# Designing a minibinder for acetolactate synthase

The target is bacterial acetolactate synthase.

Target sequence: MIYKVVLIKIDHRATEATRVQGILTDFGCNIKVRLGLHEVSKEFCANDGLVVLEVEGEAALLKQMIDKLNAINYVNAQMIEM

Starting minibinder: SNRITDIRIETRKDGDLSITEYIFRYRGKRQTLTLVFDKNGRLRSYRYDGDDENLSRLFDFVLKQKNFSIRSFEKFFRLLARILS

In silico complex, binder last:
Amino acid sequence: MIYKVVLIKIDHRATEATRVQGILTDFGCNIKVRLGLHEVSKEFCANDGLVVLEVEGEAALLKQMIDKLNAINYVNAQMIEM
Amino acid sequence: SNRITDIRIETRKDGDLSITEYIFRYRGKRQTLTLVFDKNGRLRSYRYDGDDENLSRLFDFVLKQKNFSIRSFEKFFRLLARILS
Repeated sequence: MIYKVVLIKIDHRATEATRVQGILTDFGCNIKVRLGLHEVSKEFCANDGLVVLEVEGEAALLKQMIDKLNAINYVNAQMIEM
Repeated sequence: SNRITDIRIETRKDGDLSITEYIFRYRGKRQTLTLVFDKNGRLRSYRYDGDDENLSRLFDFVLKQKNFSIRSFEKFFRLLARILS
């Protein structure tokens, strides 16, 4: 069985990180598992984020989600098949 | 099966550095990921000793984030293993 895992890195400098939530809501039917992680940096007193998704659906639709996420400054998303 | 199994996580000190080895099985093969943290808990380097291209891409993507801590990566790794179960 092949899993589709999406990883989303959200840098602490992201000023529009709340748009990530809106995009994930728009694609909610494609998201099987959603988990978020926070990392507190001693240097910046700020939170970098990592979101881990298990997704399903047509490749074109999933690419659309990834492209929308990557359009947000300081947000980087990648899908990996495992 | 694409499951992550037989997980063993071992940490040792080498001077001021902490070296954590993630030893596990994936697609029937033994895999080793080695992380090196400084005394402040910051990731200095990592090395994946395996031939799985998707694991390599995943670890490269995740670990290039400078402020990843020992505890944060272990949490990620265990969640990934649960997703693939």

The structures and binding effects described here, however believable, are computed rather than measured.

## Step 1

Problem: What happens when the binder's terminal loops receive Asn2Ser and Leu84Met?

Solution: The pair is predicted to be harmless, and the starting design remains the incumbent. Ser2 keeps the hydrogen bonds to the backbone of target Met1 and Met82, though it no longer rests against Met82. Met84, hydrophobic like leucine, still covers target Tyr3 and Met82.

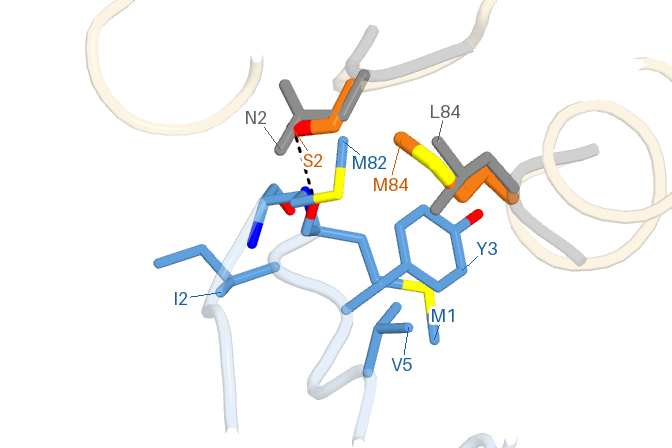
Asn2Ser and Leu84Met near target Met1, Tyr3 and Met82, with old side chains gray, new ones orange and target residues blue. Each close-up shows one of several predicted models, with close polar atoms joined by dashes; only those that persist from model to model count as bonds in the text.

## Step 2

Problem: How does the binder fare with Gln65Phe in a loop, Leu79Val in the second helix and Leu84Phe near its end?

Solution: It ranks far worse. Phe65 only grazes target Lys9, as glutamine did, and the shorter Val79 keeps target Leu35 but loses Leu37. Phe84 adds target Val5, yet binder residues 84 and 85 both lose their backbone hydrogen bonds to target Tyr3. These losses may matter, but no single replacement can be blamed.

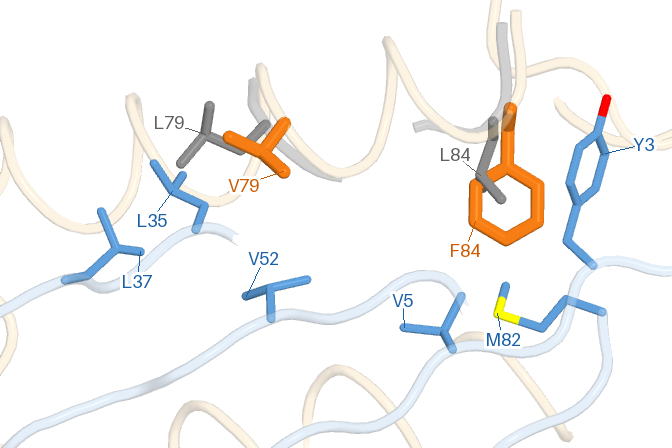
Leu84Phe and Leu79Val beside target Tyr3, Val5, Leu35 and Leu37.

## Step 3

Problem: What do Leu80Thr and Ile83Asn do in the binder's second helix?

Solution: Computed binding goes down sharply, and the binder cannot be placed reliably. Ile83 lay against target Val33, Val52 and Glu54, while Leu80 just brushed Val5 and Met82. Polar side chains probably suit this largely hydrophobic surface poorly and may also weaken the binder's core.

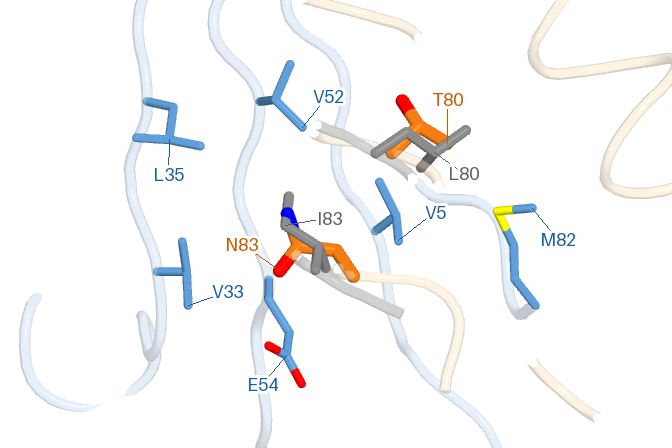
Ile83Asn and Leu80Thr, laid onto the incumbent's pose, near target Val5, Val33, Val52 and Glu54.

## Step 4

Problem: What follows from Phe61Leu in the first helix and Phe76Ile in the second?

Solution: The predicted effect is strongly negative, leaving the pose uncertain. Phe61 spanned target Leu7, Lys9, Asn76, Ala77 and Gln78, and Phe76 covered target Leu7, Leu37, Leu50 and Val52. Both replacements remain hydrophobic, so the lost size and flat shape of one or both rings is the likely cost.

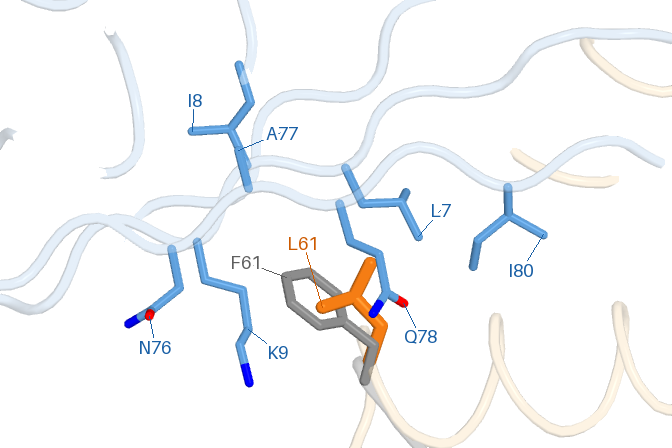
Phe61Leu, laid onto the incumbent's pose, near target Leu7, Lys9, Asn76 and Gln78.

## Step 5

Problem: How does Phe76Ile perform alongside Leu80Glu, a helical turn away?

Solution: This variant ranks far worse, with no dependable pose. It removes the ring from the target's patch around Leu7 and Val52 and introduces a charge where leucine skimmed target Val5 and Met82. Burying that charge would be costly, although either replacement could be responsible.

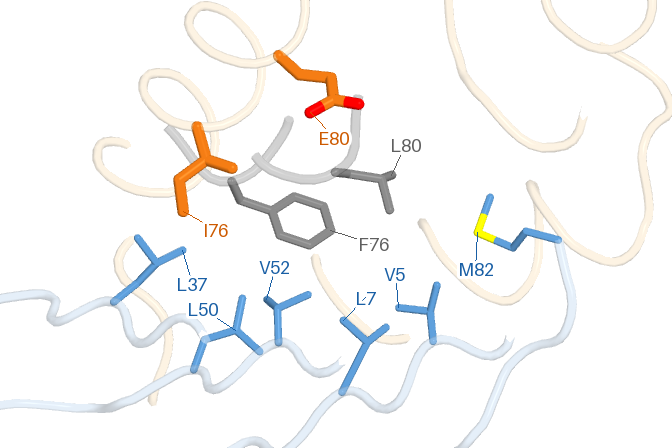
Phe76Ile and Leu80Glu, laid onto the incumbent's pose, near target Val5, Leu7, Val52 and Met82.

## Step 6

Problem: What comes of Gln65Phe, Lys66Pro and Phe68Leu in the loop between the binder's helices?

Solution: The design ranks better and becomes the incumbent, keeping all three. Phe65 lies against target Lys9, Asp48 and Gly49, where glutamine merely grazed Lys9. Leu68 gives up target Leu50, which binder Val62 picks up. Pro66 makes no lasting target contact but may stiffen the loop. Since Phe65 made little contact in step 2, its new neighbors may help position it.

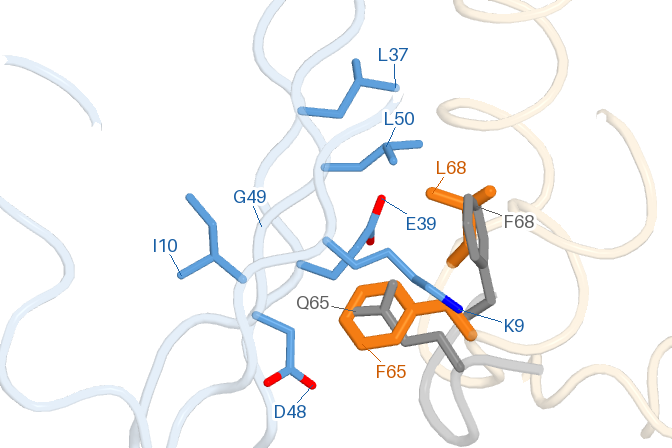
Gln65Phe and Phe68Leu near target Lys9, Asp48, Gly49 and Leu50.

## Step 7

Problem: What is the effect of Leu58Ala and Val62Trp in the first helix, with Ser85Leu at the binder's tip?

Solution: The set is predicted to be very harmful, and no trustworthy pose emerges. Leu58 covered target Met82, Val62 fitted against Leu7 and Leu50, and Ser85 hydrogen-bonded through its backbone to Tyr3. Alanine may leave a cavity, while tryptophan may overfill the space that held valine.

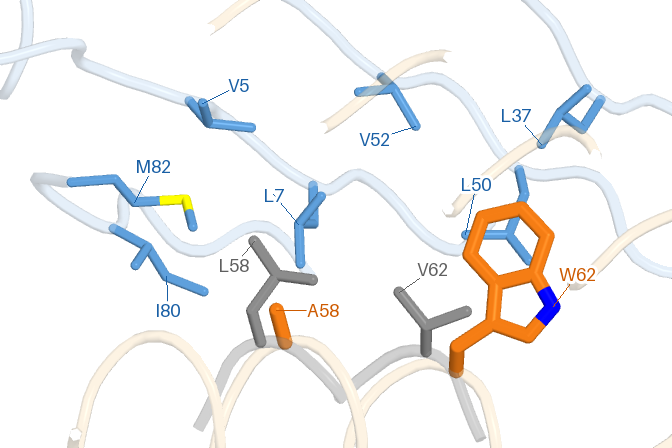
Val62Trp and Leu58Ala near target Leu7, Leu50 and Met82.

## Step 8

Problem: Where do Asn54Ala in the first helix and Leu80Asp in the second leave the design?

Solution: Computed binding drops steeply, and the pose is unresolved. Binder Asn54 touched target Ile80 and hydrogen-bonded to the backbone of Glu81, a bond alanine's side chain cannot make. Binder Leu80 only skimmed target Val5, so polar replacements there may hurt mainly by disturbing the fold, though none is tested alone.

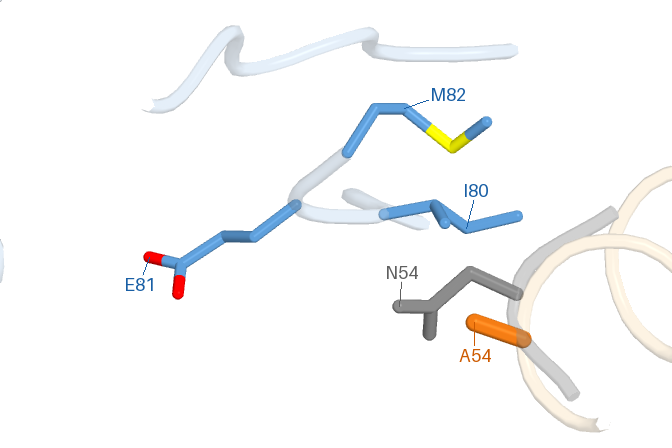
Asn54Ala, laid onto the incumbent's pose, beside target Ile80, Glu81 and Met82.

## Step 9

Problem: What happens with Lys64Ser at the end of the first helix and Phe65Trp beside it?

Solution: Computed binding goes up, and both replacements enter the incumbent. Lys64 hardly met target Lys9, which carries the same charge, whereas Ser64 hydrogen-bonds to it. The larger Trp65 leaves Lys9, keeps target Asp48 and Gly49, and extends over Leu37, His38, Glu39 and Leu50. Both the broader coverage and the new bond plausibly contribute.

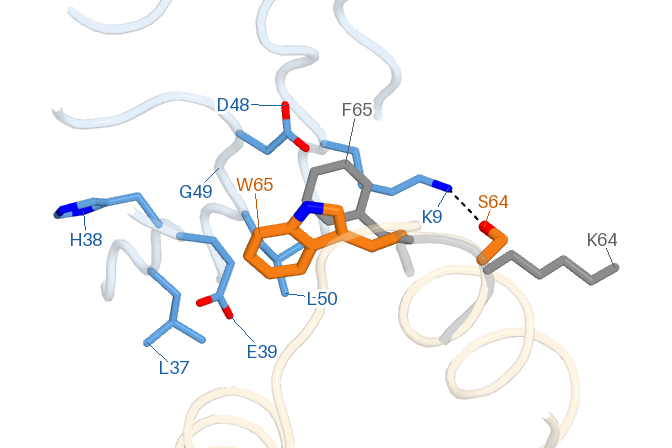
Phe65Trp and Lys64Ser among target Lys9, Leu37, Glu39, Asp48 and Leu50.

## Step 10

Problem: How does the incumbent respond to Leu79Val and Leu84Phe?

Solution: The predicted effect is neutral, so neither is kept. Val79 holds target Leu35 but loses Val52, while Phe84 adds Val5 to its contacts with Tyr3 and Met82. The loss and gain may cancel. The same pair appears in step 2, so its effect seems to depend on the surrounding design.

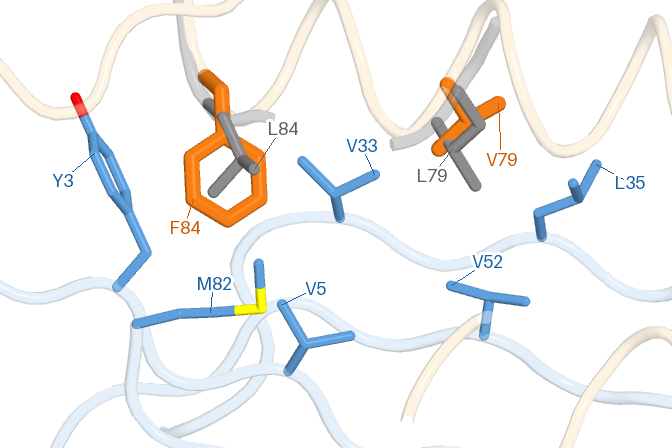
Leu84Phe and Leu79Val near target Tyr3, Val5, Leu35 and Val52.

## Step 11

Problem: What does Trp65Phe do in combination with Leu84Phe?

Solution: The design ranks worse. The smaller ring at 65 regains target Lys9 but loses Leu37 and His38, and binder Asn67 loses a hydrogen bond to target Asp48. Phe84 touches the same target residues as leucine, making the loop the likelier source of the decline.

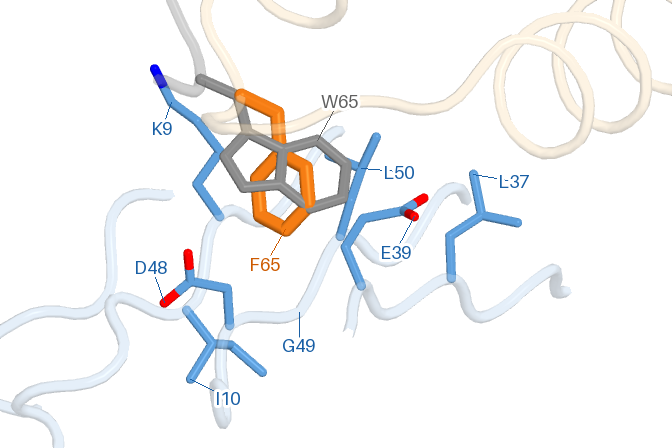
Trp65Phe near target Lys9, Leu37, Glu39, Asp48 and Leu50.

## Step 12

Problem: What results from Ser72Asn and Arg82Lys in the binder's second helix?

Solution: Computed binding holds roughly level, and the incumbent stays. Asn72 preserves serine's hydrogen bond to target Glu39, adds one to the backbone of His38 and touches Leu37. Binder residue 82 has no persistent target contact in either form. The contacts do not explain why no gain follows.

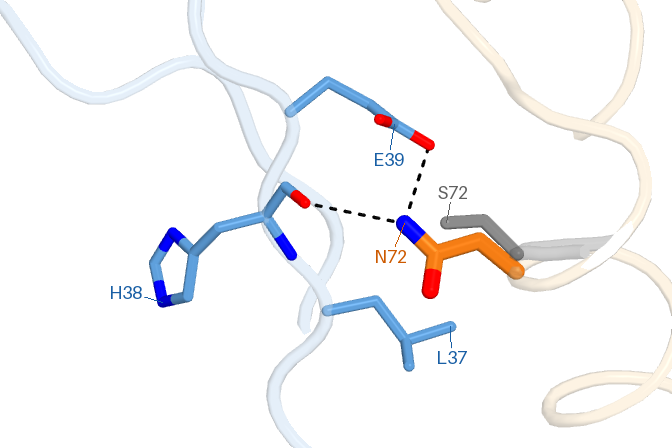
Ser72Asn beside target Leu37, His38 and Glu39.

## Step 13

Problem: How do Ile4Met, near the binder's start, Trp65Phe and Ser72Asn work together?

Solution: They are predicted to be harmless but are not adopted. Residue 4 stays clear of the target. Phe65 loses target Leu37, His38 and Glu39, the very residues Asn72 engages, so asparagine may compensate for the smaller ring.

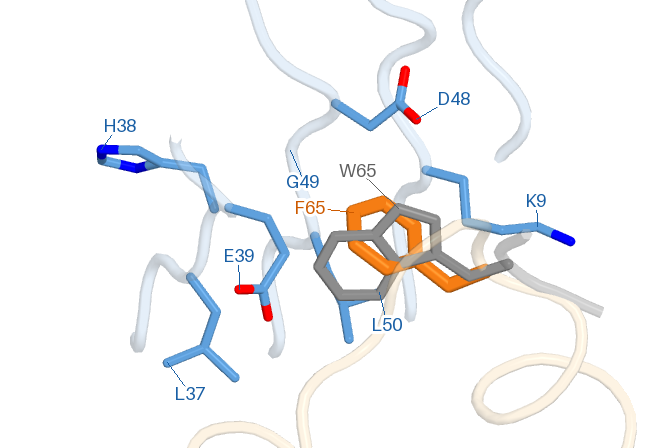
Trp65Phe near target Lys9, Leu37, His38, Glu39 and Leu50.

## Step 14

Problem: What if Trp65Phe is paired with Leu79Val?

Solution: The predicted effect is negative. Phe65 gains target Lys9 but loses Leu37, His38 and Leu50, and Val79 loses Val52. Binder Ser69 also gives up a backbone hydrogen bond to target Glu39. As in step 11, the smaller ring probably costs coverage when residue 72 is serine.

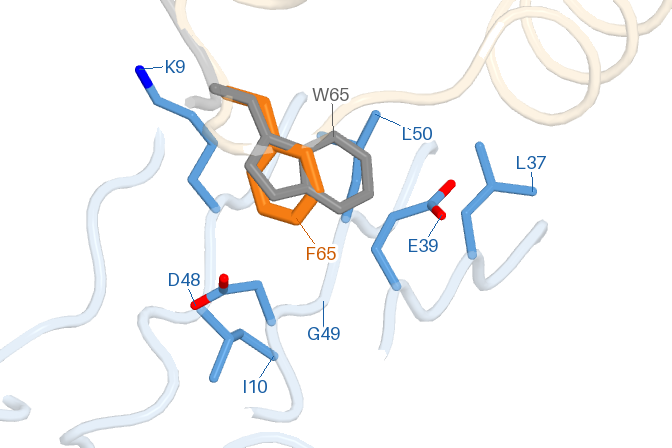
Trp65Phe near target Lys9, Leu37, Asp48, Gly49 and Leu50.

## Step 15

Problem: What is the outcome of Phe61Tyr in the first helix and Ile83Lys in the second?

Solution: The pair is predicted to be very harmful. Tyr61 adds hydrogen bonds to target Leu7's backbone and to Asn76, but loses Ala77. Lys83 stays against target Val33 and forms a salt bridge with Glu54. The contacts alone do not explain the drop, though stripping water from these polar groups may cost more than their bonds repay.

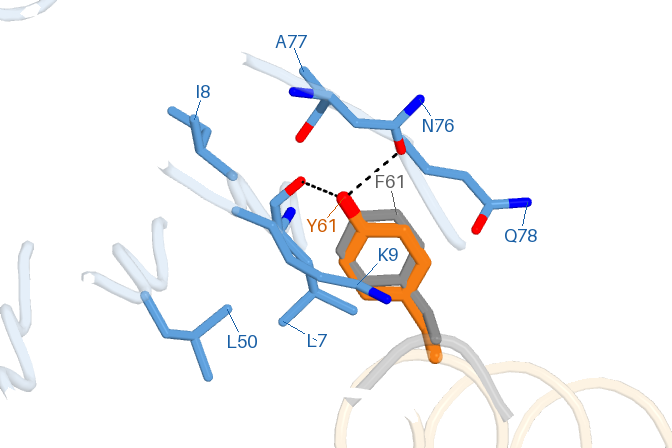
Phe61Tyr near target Leu7, Lys9, Asn76, Ala77 and Gln78.

## Step 16

Problem: How do Leu79Val and Leu84Phe fare with Arg82Lys added?

Solution: The design ranks about the same, and the incumbent stands. Val79 again loses target Val52 while Phe84 gains Val5, and Lys82, like arginine, stays off the target. Comparison with step 10 suggests that this conservative exchange of positive residues matters little.

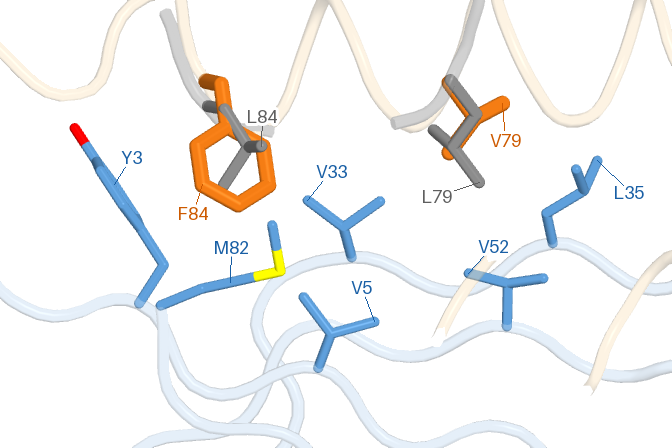
Leu84Phe and Leu79Val beside target Tyr3, Val5, Leu35 and Val52.

## Step 17

Problem: What do Leu58Phe in the first helix and Leu68Tyr in the following loop achieve?

Solution: Computed binding goes down a long way. Phe58 keeps target Leu7 and Met82 but loses Ile80, and Tyr68 trades a faint contact with Glu39 for faint ones with Leu37 and Leu50. Binder Phe61 loses its backbone hydrogen bond to target Lys9, and binder Leu55 loses target Met82, suggesting that the added bulk shifts the first helix.

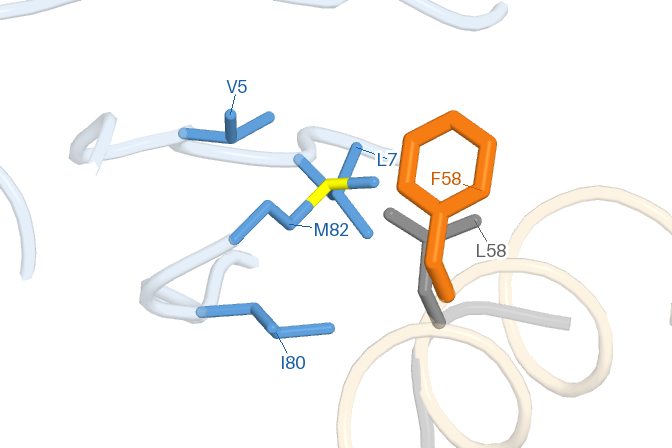
Leu58Phe near target Val5, Leu7, Ile80 and Met82.

## Step 18

Problem: What happens when Ile9Thr, in the binder's first strand, accompanies Ser72Asn?

Solution: The pair is predicted to be helpful and joins the incumbent. Asn72 again adds target Leu37 and the His38 backbone to serine's bond with Glu39. Residue 9 makes no stable target contact before or after. Since Asn72 brought no gain in step 12, Thr9 may help indirectly through the fold, but neither is tested alone.

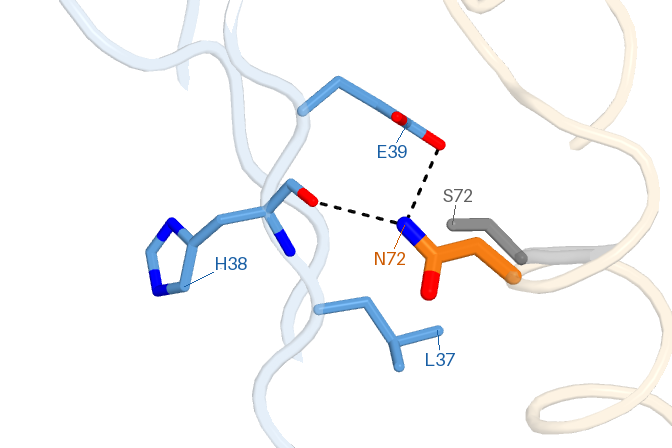
Ser72Asn against target Leu37, His38 and Glu39.

## Step 19

Problem: What follows from Tyr26Pro in the second strand, Asn67Glu in the loop between the helices and Leu79Met?

Solution: The variant ranks far worse. Pro26 loses tyrosine's contact with target Met82, and binder Asn2 loses its hydrogen bonds to the target, perhaps because proline distorts the sheet. Glu67 loses the hydrogen bond to target Asp48 and probably repels both Asp48 and Glu39. Met79 keeps leucine's contacts and adds target Arg34.

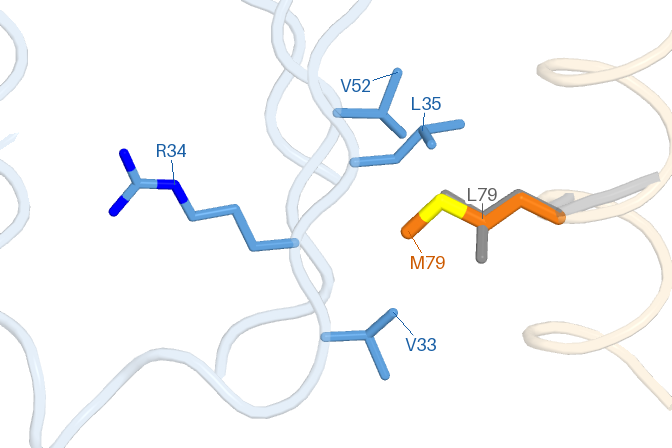
Leu79Met beside target Val33, Arg34, Leu35 and Val52.

## What the target wants

The best design comes from step 18. It carries Ile9Thr, Lys64Ser, Gln65Trp, Lys66Pro, Phe68Leu and Ser72Asn, ranks far better than the start and has a confidently predicted interface.

Final sequence: SNRITDIRTETRKDGDLSITEYIFRYRGKRQTLTLVFDKNGRLRSYRYDGDDENLSRLFDFVLSWPNLSIRNFEKFFRLLARILS

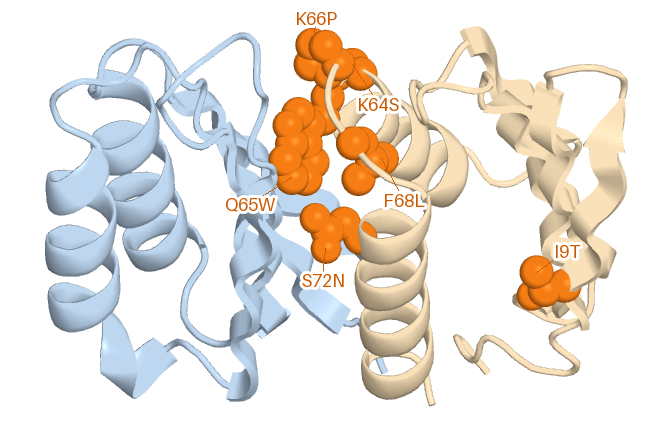
The final complex, with the target pale blue, the binder pale orange and side chains that differ from the start as orange spheres.

The predictions favor closely fitted hydrophobic side chains over the target's strands. Binder Leu58, Phe61 and Val62 cover the stretch around target Ile80, Leu7 and Leu50, while binder Phe76, Leu79 and Ile83 reach target Val52, Leu35 and Tyr3. Binder position 84 accepts leucine, methionine or, in some settings, phenylalanine.

Near the target's Glu39 and Asp48, the predictions favor a broad tryptophan at binder position 65, with neutral hydrogen-bonding neighbors: Asn67, Ser69 and Asn72. Binder Ser64 pairs with target Lys9, and binder Asn2 and Asn54 bond to exposed target backbone.

Although the evidence comes from combined replacements, the predictions argue against polar residues at binder positions 80 and 83, replacing the phenylalanines at 61 and 76, resizing 58 or 62, proline at 26 and a negative charge at 67.